User: The target is a bacterial cupin: MASLETRSFENPDQSMAPDKTDARVINFGSVAAAKVTLQPGWSWSSCIKPAVGTESCETGHIGVVTKGKLRVKHDDGTEVVIVAGEAYSLAPGHDGWVEGNETVEAYEFNNTGKTYAVWDEG

The starting minibinder is: SLRLLRRFKRRGRRFVRVAMRVMREKGGSEDDYRNARQLARQVEQANGLLDQLYNILFNAAFLAPKLKDPEAKRAVDELRAAYMAVKAQ

The predicted pose of the binder on its target:
Amino acid sequence: MASLETRSFENPDQSMAPDKTDARVINFGSVAAAKVTLQPGWSWSSCIKPAVGTESCETGHIGVVTKGKLRVKHDDGTEVVIVAGEAYSLAPGHDGWVEGNETVEAYEFNNTGKTYAVWDEG
Amino acid sequence: SLRLLRRFKRRGRRFVRVAMRVMREKGGSEDDYRNARQLARQVEQANGLLDQLYNILFNAAFLAPKLKDPEAKRAVDELRAAYMAVKAQ
Repeated sequence: MASLETRSFENPDQSMAPDKTDARVINFGSVAAAKVTLQPGWSWSSCIKPAVGTESCETGHIGVVTKGKLRVKHDDGTEVVIVAGEAYSLAPGHDGWVEGNETVEAYEFNNTGKTYAVWDEG
Repeated sequence: SLRLLRRFKRRGRRFVRVAMRVMREKGGSEDDYRNARQLARQVEQANGLLDQLYNILFNAAFLAPKLKDPEAKRAVDELRAAYMAVKAQ
């Protein structure tokens, strides 16, 4: 294993494109990096839920929004809007949707060995 | 419990086997093969953390419709049921 490693999201370890979604995942051993792009009209409940079948997204997320606005509502009623430049920690048990007409771009990181924090992967 | 985790992992391995077989028989994109190989790794590495199991289900549920195969659909439905059983504990 090299002490320094770089990878391009153009050559990911996983690539998934659910409706209005582009998710690309790179594994760095116990941590994964994900690039997630969500189109206007995207919501977890309309685009992801039909396939995964749970009531809400049960992935925790640690990441940054780099473009657009993402609204997230937790099952406990808490609601936030995450704008470009903001970091976030989203507990499992939520729904989310792109707010407005801008594409959302986000980068997320999770611990693949012990705890997942990325709804998009893996 | 360990029993339920073992059941989940067995269902995950079955889905991967079915997916690989279907792609071999019907063709599969390079992305689909890559995703299935990573899913196999995730299944083997899973140690019972609920986030790990959910991620496995998510990846399988995304891949299964692309295979357009009744056995793949049944396999992911069984994997989902096994996930729900673990979560209910």

How does it sit on the target?

Reply: All structures and binding outcomes here are predicted, not measured. The binder's second helix meets target D13, Q14, S15 and N27. Its third helix lays Y54, L57, F58 and A61 around target V52, while binder F62 reaches target P18. From the fourth helix, R80 hydrogen-bonds to the backbone of target A51 and V52, and binder K87 forms a salt bridge with target E58.

User: Take that as the parent sequence, and imagine a variant differing only by L49→D. How does its affinity compare?

Reply: Its predicted affinity is higher. This binder loop residue rests against target K114 both before and after, and a carboxylate plausibly suits the positive lysine better than leucine does. D49 joins the parent sequence.

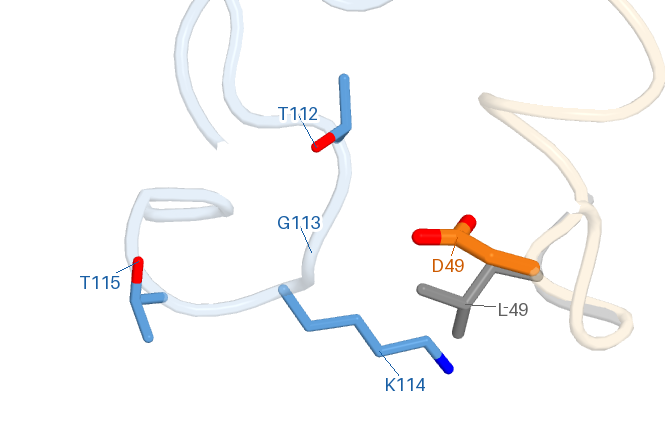
L49→D beside target T112 to T115, with the old side chain gray, the new one orange and target residues blue. Each close-up shows one of several predicted models, with close polar atoms joined by dashes; the text follows the consensus of the predictions, so the two can differ.

User: Say what D31→M does to the interaction.

Reply: Nothing notable; the predicted interaction holds. On the second helix, aspartate only grazes target S15, whereas methionine lies against target P12, Q14 and S15. The added contact brings no clear benefit, so the parent sequence stays.

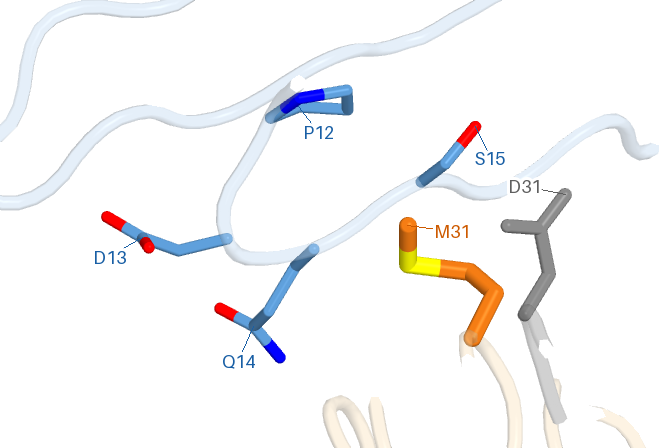
D31→M beside target P12 to S15.

User: Which direction does affinity move with M84→N?

Reply: It is predicted to stay put. Methionine on the fourth helix touches target T54, while asparagine finds no stable partner, suggesting that this contact is dispensable. The change is not kept.

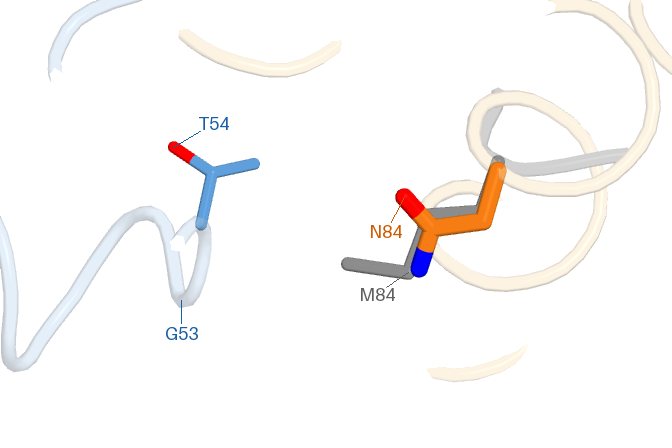
M84→N beside target G53 and T54.

User: Can F62→R be regarded as beneficial?

Reply: No, it is predicted to be highly detrimental. The binder's phenylalanine sits among target P18, I48, A51 and V52, and with arginine the binder cannot be placed reliably. That nonpolar patch probably accommodates a charge poorly. F62 stays.

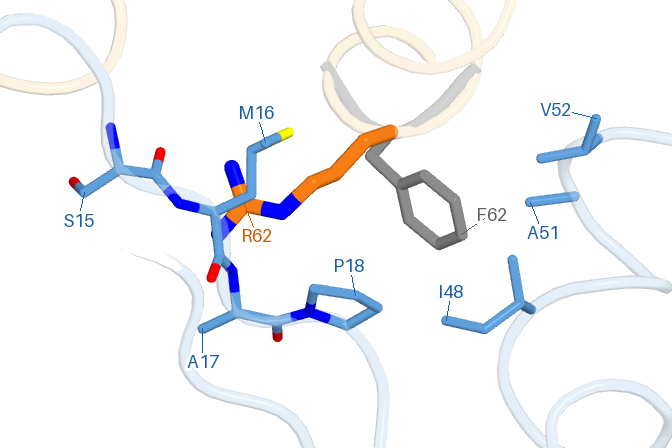
F62→R overlaid on the parent pose, near target P18, I48, A51 and V52.

User: With F58→E, would you call the binder stronger or weaker?

Reply: Stronger, by prediction. Phenylalanine touches target M16, I48 and V52, while glutamate keeps only V52. Binder R34 gains a hydrogen bond to the backbone of target P12, but binder N59 loses one to target Q14. These contacts do not readily explain the gain. The change enters the parent sequence.

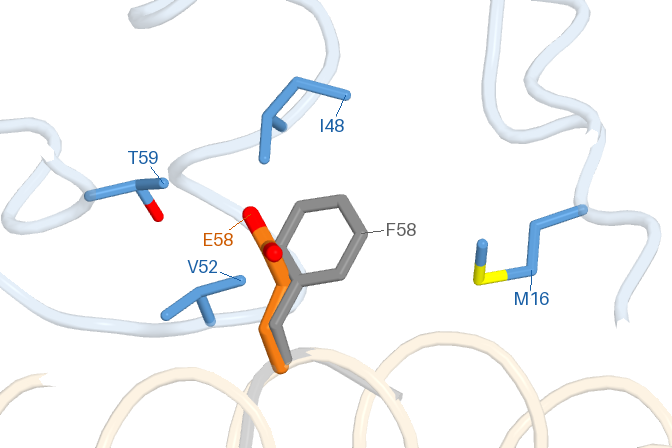
F58→E beside target M16, I48, V52 and T59.

User: Imagine a variant with both Q42→I and Y54→K. How does it compare?

Reply: Its expected affinity is far lower. In the parent sequence, Q42 merely brushes target Q14, but binder Y54 nestles against target V52, T54, E58 and T59 and hydrogen-bonds to T54. The variant has no dependable pose. Losing the ring is a plausible cause, though the two changes cannot be separated. Neither is kept.

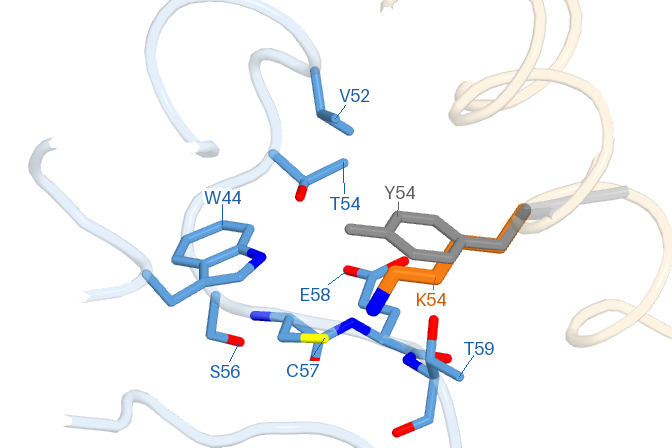
Y54→K overlaid on the parent pose, near target V52, T54, E58 and T59.

User: What do Y54→A and M84→K together do to the interaction?

Reply: They loosen it greatly in the prediction. Alanine retains only target E58 of the tyrosine's partners, and lysine trades methionine's contact with target T54 for a glancing one with G53. Suspicion again falls on the missing ring, but the lysine may contribute. Both are set aside.

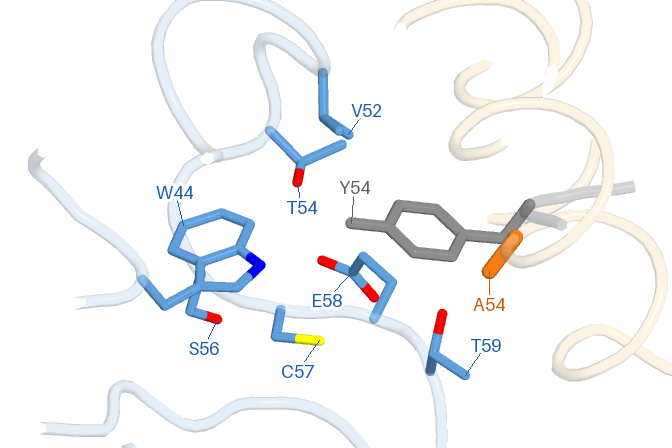
Y54→A beside target V52, T54, E58 and T59.

User: Which way does affinity move with R34→W?

Reply: Downward, as modelled. Arginine on the second helix touches target D13 and hydrogen-bonds to the backbone of target P12. Tryptophan lies against target D13 and Q14 without that bond, so polar contact may matter more than bulk here. R34 stays.

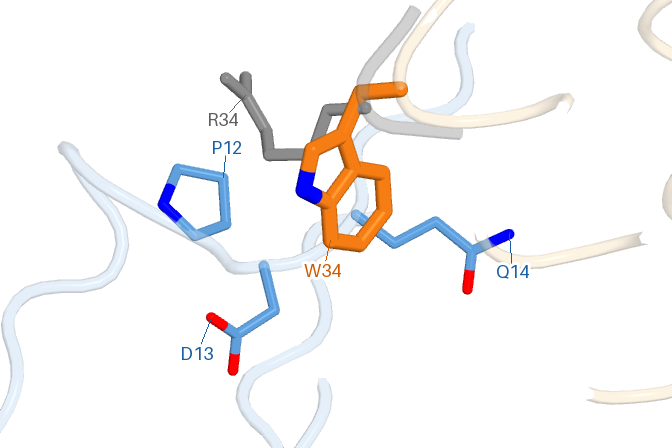
R34→W beside target P12, D13 and Q14.

User: Is pairing Q42→A with L57→K beneficial for engagement?

Reply: No, the computed effect is severely detrimental. Binder Q42 and L57 only skim target Q14 and V52 respectively, yet the variant has no reliable placement. A lysine near the nonpolar valine may be costly, as may losing the glutamine; neither is tested alone. The parent sequence stands.

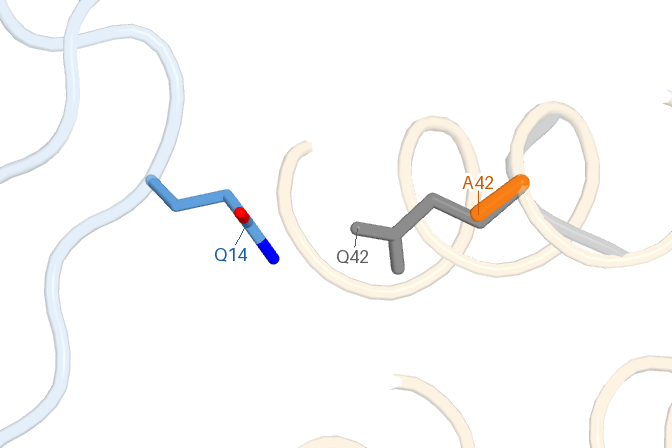
Q42→A overlaid on the parent pose, near target Q14.

User: Would A61→I make a stronger or weaker binder?

Reply: A much weaker one, by prediction. The third helix's alanine fits against target A51 and V52, and with isoleucine no trustworthy pose emerges. There is probably too little room for a branched side chain, and A61 stays.

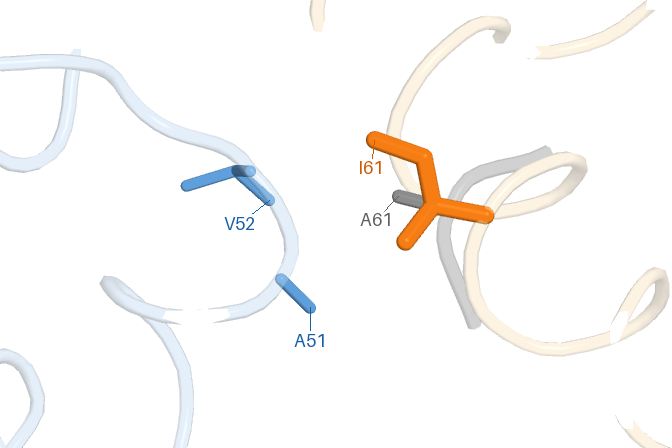
A61→I beside target A51 and V52.

User: Imagine D31→M and N59→F together. How does affinity compare with the parent sequence?

Reply: It is predicted to be higher. Methionine replaces a faint touch on target S15 with packing against Q14 and S15. On the third helix, phenylalanine settles onto target Q14 and M16, which asparagine scarcely reaches. D31→M alone is neutral in an earlier background, which hints that the ring matters more, but the pair may act jointly. Both are carried forward.

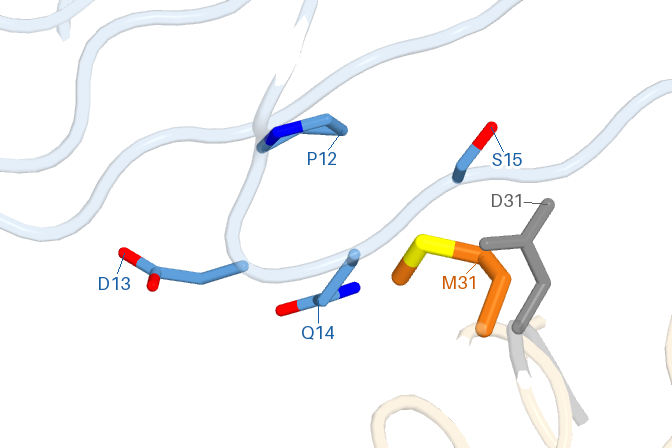
D31→M with target P12, D13, Q14 and S15.

User: Say what A61→S does to the interaction.

Reply: The modelled interaction holds about level. Serine keeps alanine's contacts with target A51 and V52 and adds a hydrogen bond to the A51 backbone. Alongside the isoleucine result, this suggests that small size is what counts. The parent sequence keeps alanine.

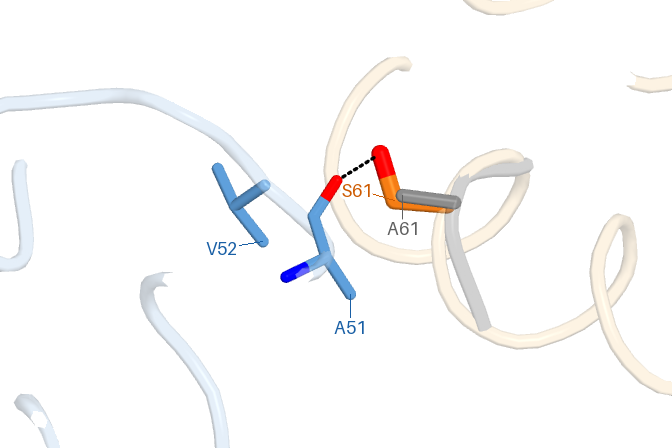
A61→S beside target A51 and V52.

User: Where does affinity go with Y54→F?

Reply: Downward, in the prediction. Both rings touch target V52, T54, C57, E58 and T59, though binder L57 loses contact with target V52. The hydroxyl appears useful, but its hydrogen bond to target T54 is absent in this parent sequence, so the contacts leave the reason uncertain. Y54 stays.

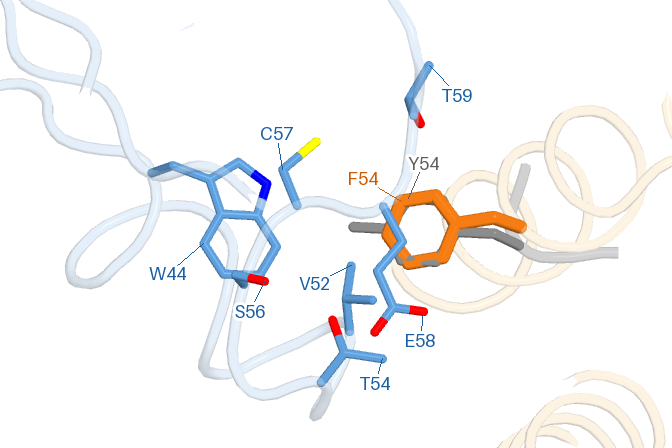
Y54→F beside target V52, T54, C57, E58 and T59.

User: Can R80→Q be regarded as beneficial?

Reply: No, it is expected to be detrimental. Arginine hydrogen-bonds to the backbone of target A51 and V52. Glutamine bonds to target V52 and G53 instead, and binder M84 loses target T54. Arginine's reach and charge may better suit the carbonyls at the end of this target helix. R80 is retained.

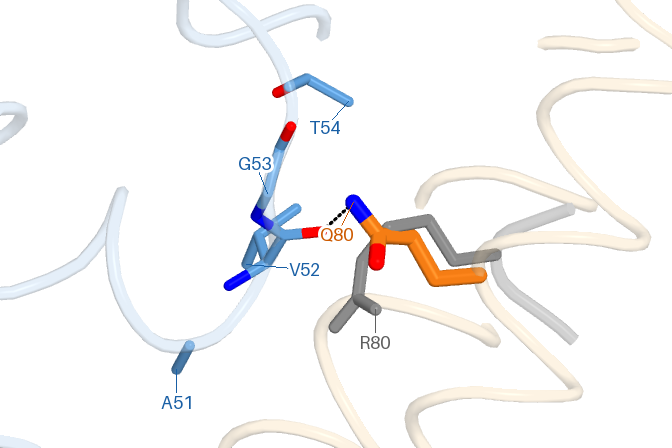
R80→Q beside target A51 to T54.

User: With R34→I and F59→Y, is the binder stronger or weaker?

Reply: Far weaker, as computed. Isoleucine gives up the hydrogen bond to target P12 and hardly reaches D13, while tyrosine keeps phenylalanine's contacts with target Q14 and M16. The lost bond echoes R34→W, but a cost from the new hydroxyl cannot be excluded. Neither change is adopted.

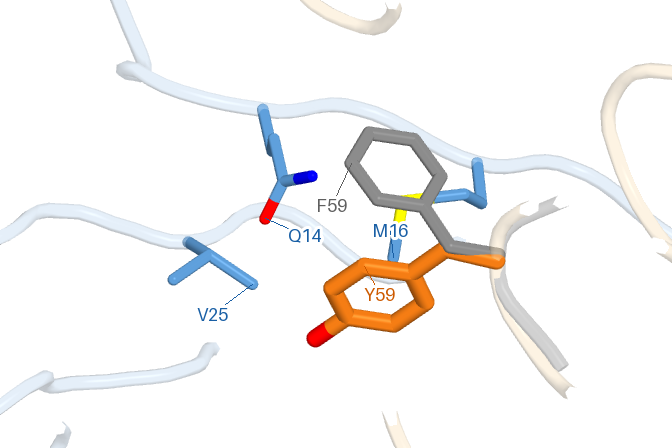
F59→Y beside target Q14, M16 and V25.

User: Imagine a variant differing only by F62→L. How does it compare?

Reply: Its predicted affinity is higher. Leucine touches target M16, P18 and I48, just as phenylalanine does. Elsewhere, binder Y54 regains its hydrogen bond to target T54, and binder M31 and D51 pick up target P12 and T115 respectively. A smaller nonpolar side chain may let the binder seat better. L62 is kept.

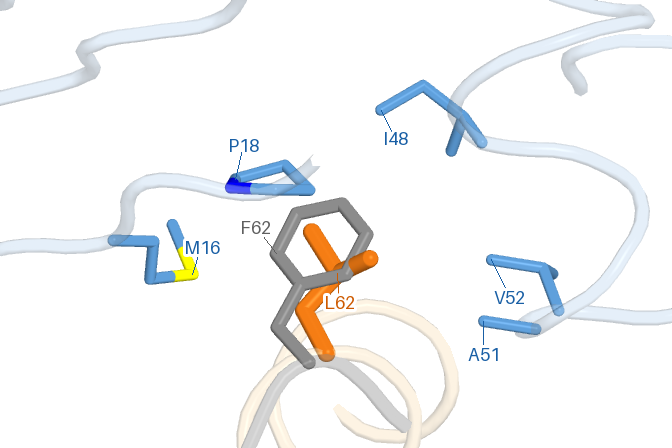
F62→L beside target M16, P18 and I48.

User: Which design ranks best overall, and what does this target want?

Reply: The best carries D31→M, L49→D, F58→E, N59→F and F62→L, and is predicted to bind far better than the start, with a confidently modelled interface: SLRLLRRFKRRGRRFVRVAMRVMREKGGSEMDYRNARQLARQVEQANGDLDQLYNILEFAALLAPKLKDPEAKRAVDELRAAYMAVKAQ

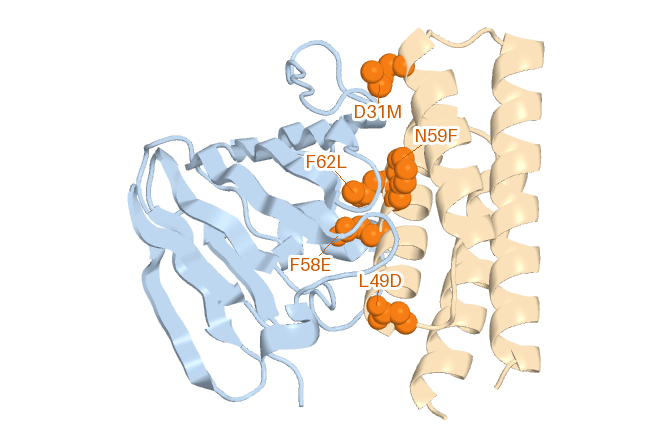
The whole final complex, with the target pale blue, the binder pale orange and side chains that differ from the start as orange spheres.

The predictions favor a third helix fitted around target V52, with tyrosine at binder position 54, a small residue at 61, and leucine at 62 against target M16, P18 and I48. On either side, they favor arginines at binder positions 34 and 80, bonding to target backbone. They also prefer aspartate at binder 49, glutamate over phenylalanine at binder 58, and the pairing of binder M31 with F59, while position 84 tolerates asparagine.

They disfavor bulk at binder 61, arginine at 62, and the replacements tried for Y54, R34 and R80. Binder Q42 and L57 are safest left alone, although the evidence for them comes only from paired changes.